# A helical minibinder against a CopG domain protein from Cuniculiplasma

The starting design was a 92-residue helical minibinder, set against a ribbon-helix-helix CopG domain-containing protein from Cuniculiplasma. All structures here were modeled, and every effect on binding is a prediction drawn from them.

Target: MSRINVSLRPELVKDLNDMCEKSRKTVSSTVAEAISFYMKIDRMGLRLEDLEKAGYLLGFLRETDSVPIPSILLDGMIKNAMSFSEESTLKKWYDRGFVAGDIMKKYADNLKDLENVLKEYKEVIPASMLDIEFNGDSVTVTLSGAGYSLEASKCTVAGIDGFLMAFNFRSVSKELSEGFVKVIAEQIK

Starting binder: DKEVFEAILKAVEKLEKKTGAPGLAEMAEKFLENIAKNGGKPSPEGQKLLKEIKEILQRLPEARESKKVNALLSLAAKGNVKLAKEALAMYQ

Binder helix 4 lay along the target loops bearing P126, G145, Y148 and G179. Helix 5 covered strand residues, including target M129, T142 and F180, while helix 3 reached target I72, Y148 and E178.

Each trial applied one or more swaps to the reference, the best design up to that point. Swaps always refer to binder residues.

## Helices 4 and 5 against the loops and strands

In trial 1, under K67E, A71S and E86V, predicted affinity fell steeply. Binder K67 had hydrogen-bonded to target S71 and the P126 backbone, binder A71 had rested on target G179, and binder E86 had formed a salt bridge with target K182. The variant had no reliable pose, and no single swap could be blamed.

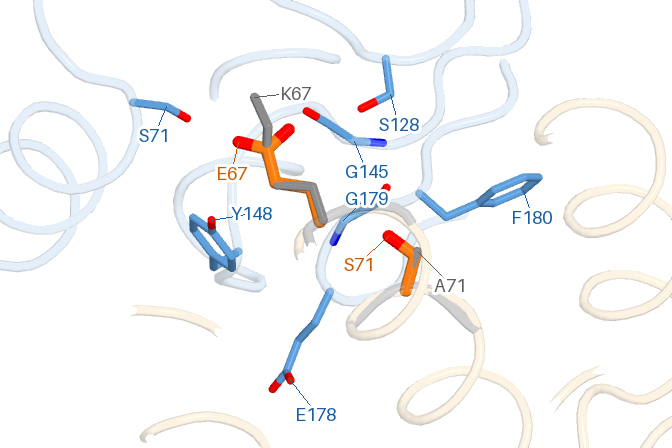
K67E and A71S overlaid on the earlier pose near target S71, Y148 and G179, with old side chains gray, new ones orange and target residues blue. Here and below, any dashes link polar atoms that lie close in one sampled model; the text goes by what most predictions agree on, which may be fewer bonds.

With L75R in trial 2, the binder likely ranked far below the reference. The leucine had lain against target S177 and F180. A long, charged side chain presumably suited that aromatic contact poorly, though the model found no dependable placement to inspect.

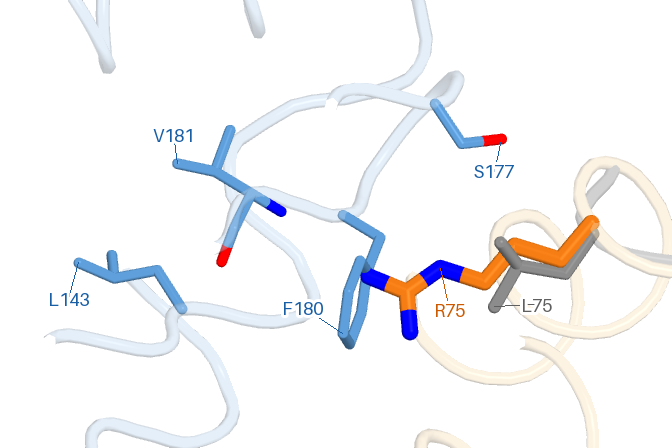
L75R overlaid on the earlier pose beside target S177 and F180.

E86W, in trial 3, was a large predicted loss for binding. A bulky, uncharged ring replaced the carboxylate that had paired with target K182, and the docking became uncertain. Either the missing charge or the added size could have been responsible.

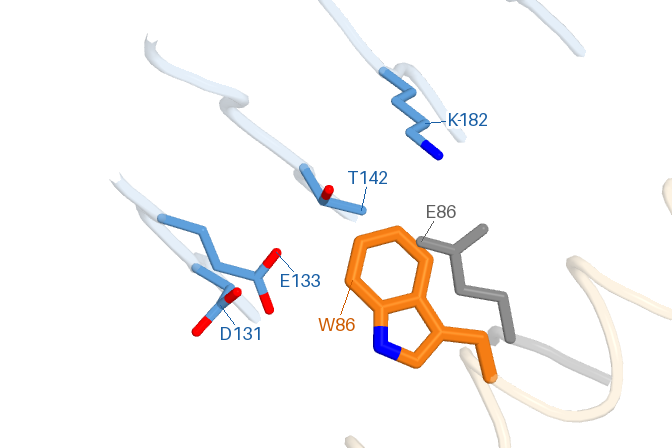
E86W among target D131, T142 and K182.

Under L83N in trial 4, predicted affinity rose. Leucine had packed against target E175 and F180. Asparagine kept the F180 contact and hydrogen-bonded to both E175 and K182, suggesting that an amide suited these charged neighbors better than a hydrocarbon. Binder E86 also gained a hydrogen bond to target T142, although two contacts with target S177 and E178 lapsed. This variant became the reference.

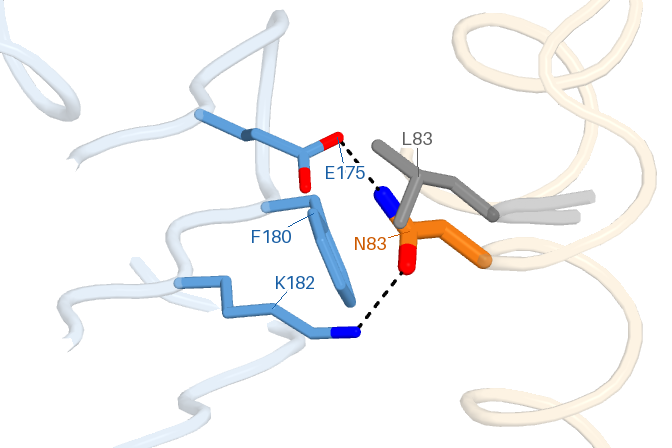
L83N with target E175, F180 and K182.

With A63P, L75M and Y91E in trial 5, the binder was predicted to rank well below the reference. Position 63 still only grazed target Y148, and methionine still met target F180. Glutamate, however, lost the tyrosine's packing on target M129 and S144 and its hydrogen bond to S144. Proline might also have strained helix 4, and the effects could not be separated.

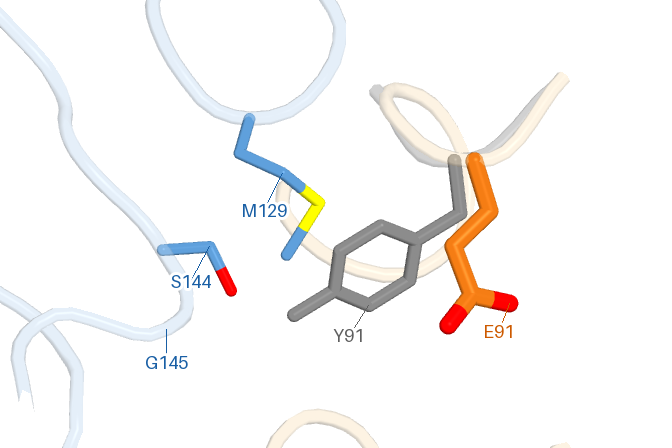
Y91E near target M129, S144 and G145.

## Helix 4 and its neighbors

S66A, in trial 6, was a predicted gain for binding. Serine had hydrogen-bonded to target Y148, whereas alanine made no lasting contact, and binder A87 lost its packing on target F180. The contacts did not explain the gain; alanine's preference for helices may have contributed. The reference now carried L83N and S66A.

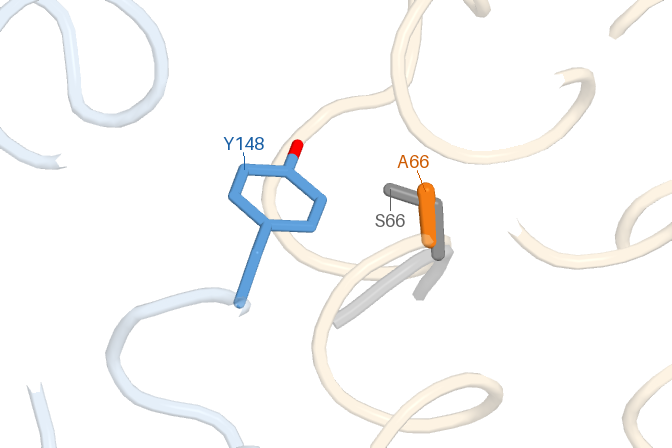
S66A beside target Y148.

Under K68L in trial 7, computed affinity moved downward. Lysine had only brushed target G145, and leucine made similarly faint contact with target S128 and S144. Binder R64 gained hydrogen bonds to target S128, but binder Y91 lost its hold on target S144, and binder E86 its bond to target T142. Those losses may have outweighed the gains.

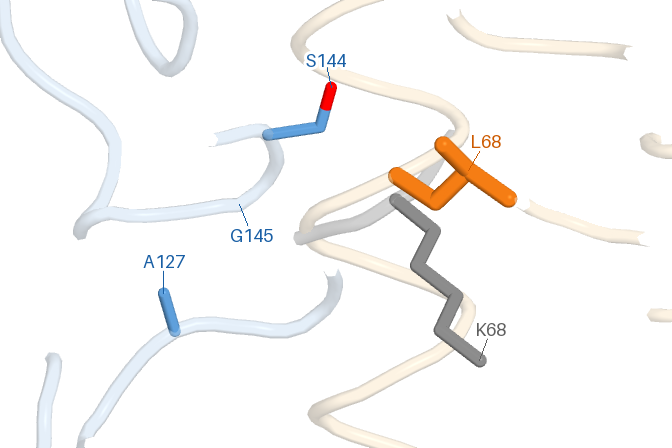
K68L near target A127, S144 and G145.

With E13K, K68L and K78E in trial 8, the binder likely ranked below the reference. Position 13 stayed off the interface, and L68 again hardly reached the target. Binder K78 had bonded to the target L176 backbone and packed on S177; glutamate bonded to S177 instead. Hydrogen bonds from binder N70 to target Y148 and from binder N83 to target K182 disappeared.

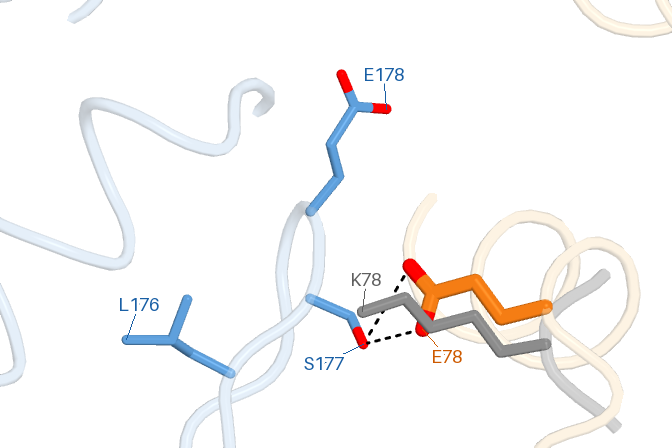
K78E beside target L176, S177 and E178.

L75H, in trial 9, was a heavy loss for predicted binding. Leucine had packed on target F180, and the histidine variant could not be placed with confidence. A flat, polar ring was apparently a poor substitute for the branched hydrocarbon.

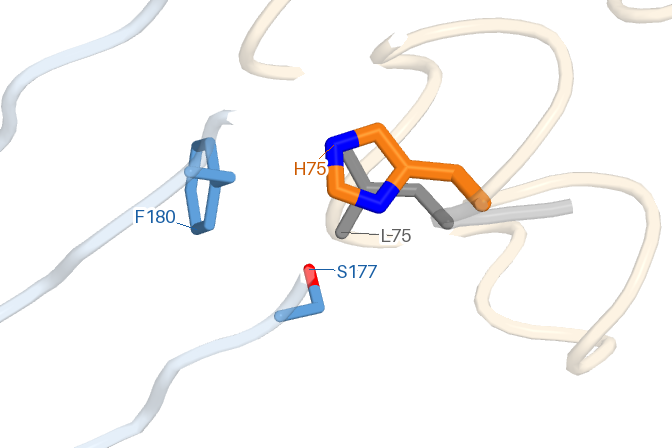
L75H next to target S177 and F180.

Under A71D in trial 10, expected affinity dropped sharply, and no trustworthy pose emerged. Alanine had sat against target G179. Because glycine has no side chain, a helix can approach it closely, probably leaving little room or water for a carboxylate.

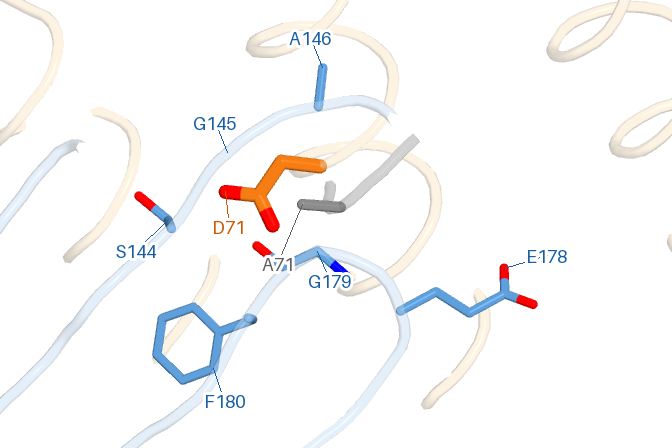
A71D near target G145, E178 and G179.

With R64F, K67A and A71T in trial 11, the binder likely ranked far behind the reference. Phenylalanine kept the contact with target P126, and threonine the one with target G179. Alanine retained only target Y148, giving up the lysine's hydrogen bond to target S71 and its packing on S71, G145 and G147. That was the most visible change, but it was not isolated.

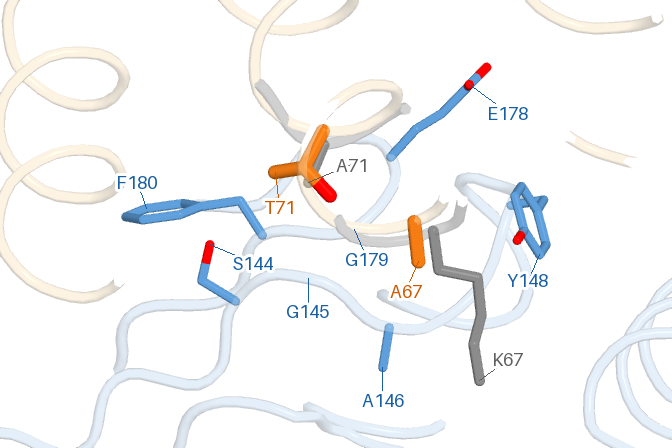
K67A and A71T near target G145, Y148 and G179.

## Around target Y148, E178 and F180

The combination of V4I, N70H and N83L in trial 12 was a large predicted loss. Position 4 lay away from the target. Histidine packed on target Y148 but lacked the asparagine's hydrogen bond to its backbone. Restoring leucine at 83 removed the bonds to target E175 and K182. This agreed with trial 4, although the other swaps may have added to the loss.

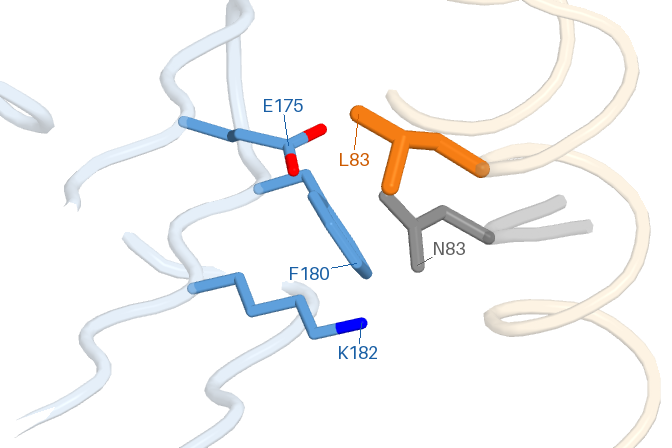
N83L with target E175, F180 and K182.

Under L75M in trial 13, predicted affinity declined steeply. Methionine packed on target F180 as leucine had, while binder S74 gained a hydrogen bond to target E178 and binder N83 lost one to target K182. So small an exchange hardly explained the outcome. Together with the arginine and histidine results, it suggested that leucine's shape mattered as well as its nonpolar character.

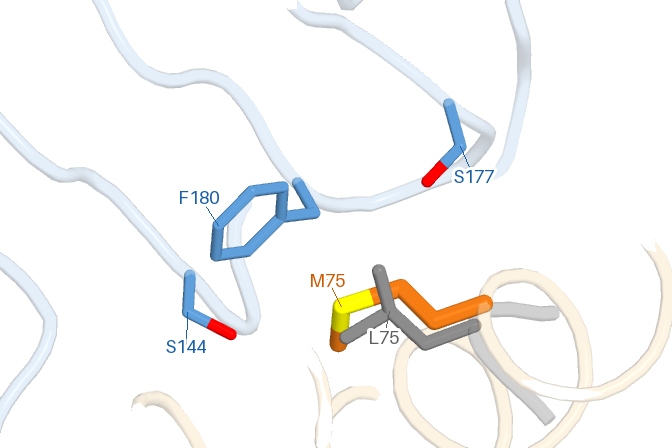
L75M near target S144, S177 and F180.

With K68L, N70Y and K78E in trial 14, the binder likely ranked above the reference. Tyrosine gave up the asparagine's bond to the target Y148 backbone, but packed on target Y148 and E178 and hydrogen-bonded to E178. Binder L68 now settled against target S128, M129 and S144, and binder E78 both bonded to and packed on target S177. Binder K54 picked up target Y148, while binder K67 lost its bond to target S71.

K68L and K78E had both been present in the unfavorable trial 8, so the tyrosine may have helped seat the helix where they could contribute. N70Y was never tried alone, however, and all three swaps were carried forward together.

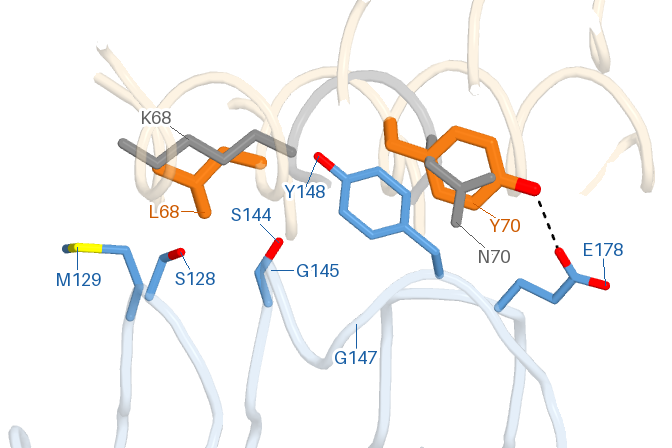
N70Y and K68L with target S128, M129, S144, Y148 and E178.

K67G, in trial 15, was a major loss for computed binding. Lysine had lain along target G145 and Y148, whereas glycine scarcely reached G145. Neighboring binder L68 also lost its packing on target S128 and S144. Removing the side chain probably left a gap, and glycine may have loosened the helix as well.

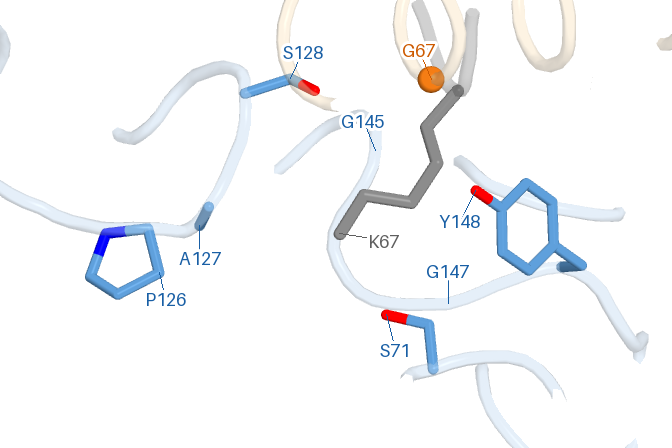
K67G near target S128, G145 and Y148.

Under Y70R, L75I and E78L in trial 16, predicted affinity fell a long way. The original residues had engaged target Y148 and E178, F180, and S177, respectively. With all three sites altered and no credible pose, the result could not establish whether isoleucine alone would be tolerated at 75.

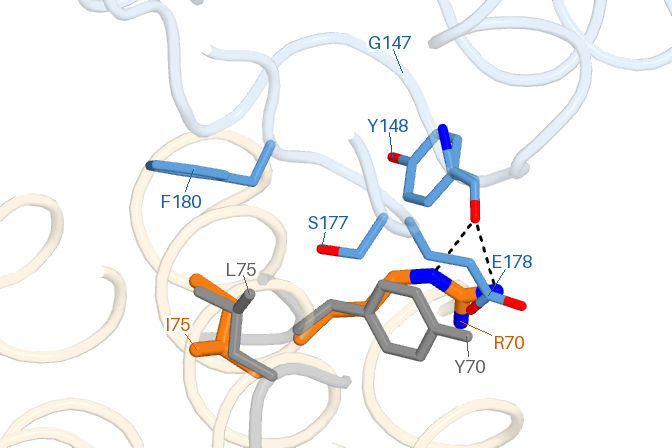
Y70R and L75I near target Y148, E178 and F180.

With L57Q, A66E and M90L in trial 17, the binder likely ranked far below the reference. Binder L57 and A66 had only skimmed target Y148, but binder M90 had spanned target M129, L130, T142 and S144. Leucine may have lacked that reach, though the uncertain pose and accompanying swaps left the cause open.

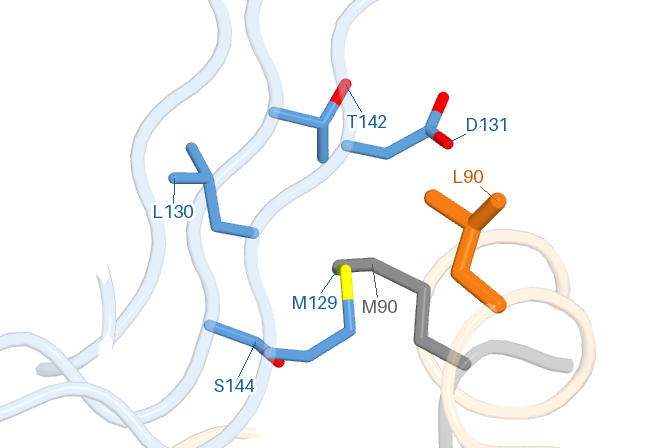
M90L near target M129, L130, T142 and S144.

## The interface as a whole

The best design came from trial 14 and carried S66A, K68L, N70Y, K78E and L83N. It was predicted to bind far better than the starting design, with a confidently modeled interface.

Final binder: DKEVFEAILKAVEKLEKKTGAPGLAEMAEKFLENIAKNGGKPSPEGQKLLKEIKEILQRLPEAREAKLVYALLSLAAEGNVKNAKEALAMYQ

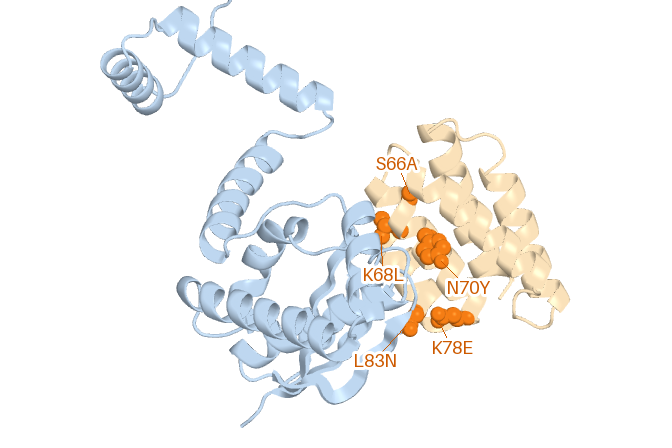
The final complex, with the target pale blue, the binder pale orange and side chains that differ from the start as orange spheres.

The predictions favored a close-fitting center on helix 4: a small alanine at 71 against target G179, leucine at 75 against target F180, and a long lysine at 67 along target G145 and Y148. Alanine was preferred to serine at 66. Leucine at 68, tyrosine at 70 and glutamate at 78 were favored as a set, covering target M129, Y148, E178 and S177.

On helix 5, the models favored polar partners for the charged strand residues: asparagine at 83 by target E175 and glutamate at 86 by target K182. Methionine at 90 covered the patch around target M129, though its contribution was never isolated.

The predictions argued against aspartate at 71, glycine at 67, tryptophan at 86, leucine at 68 without its companion swaps, and arginine, histidine or even methionine at 75.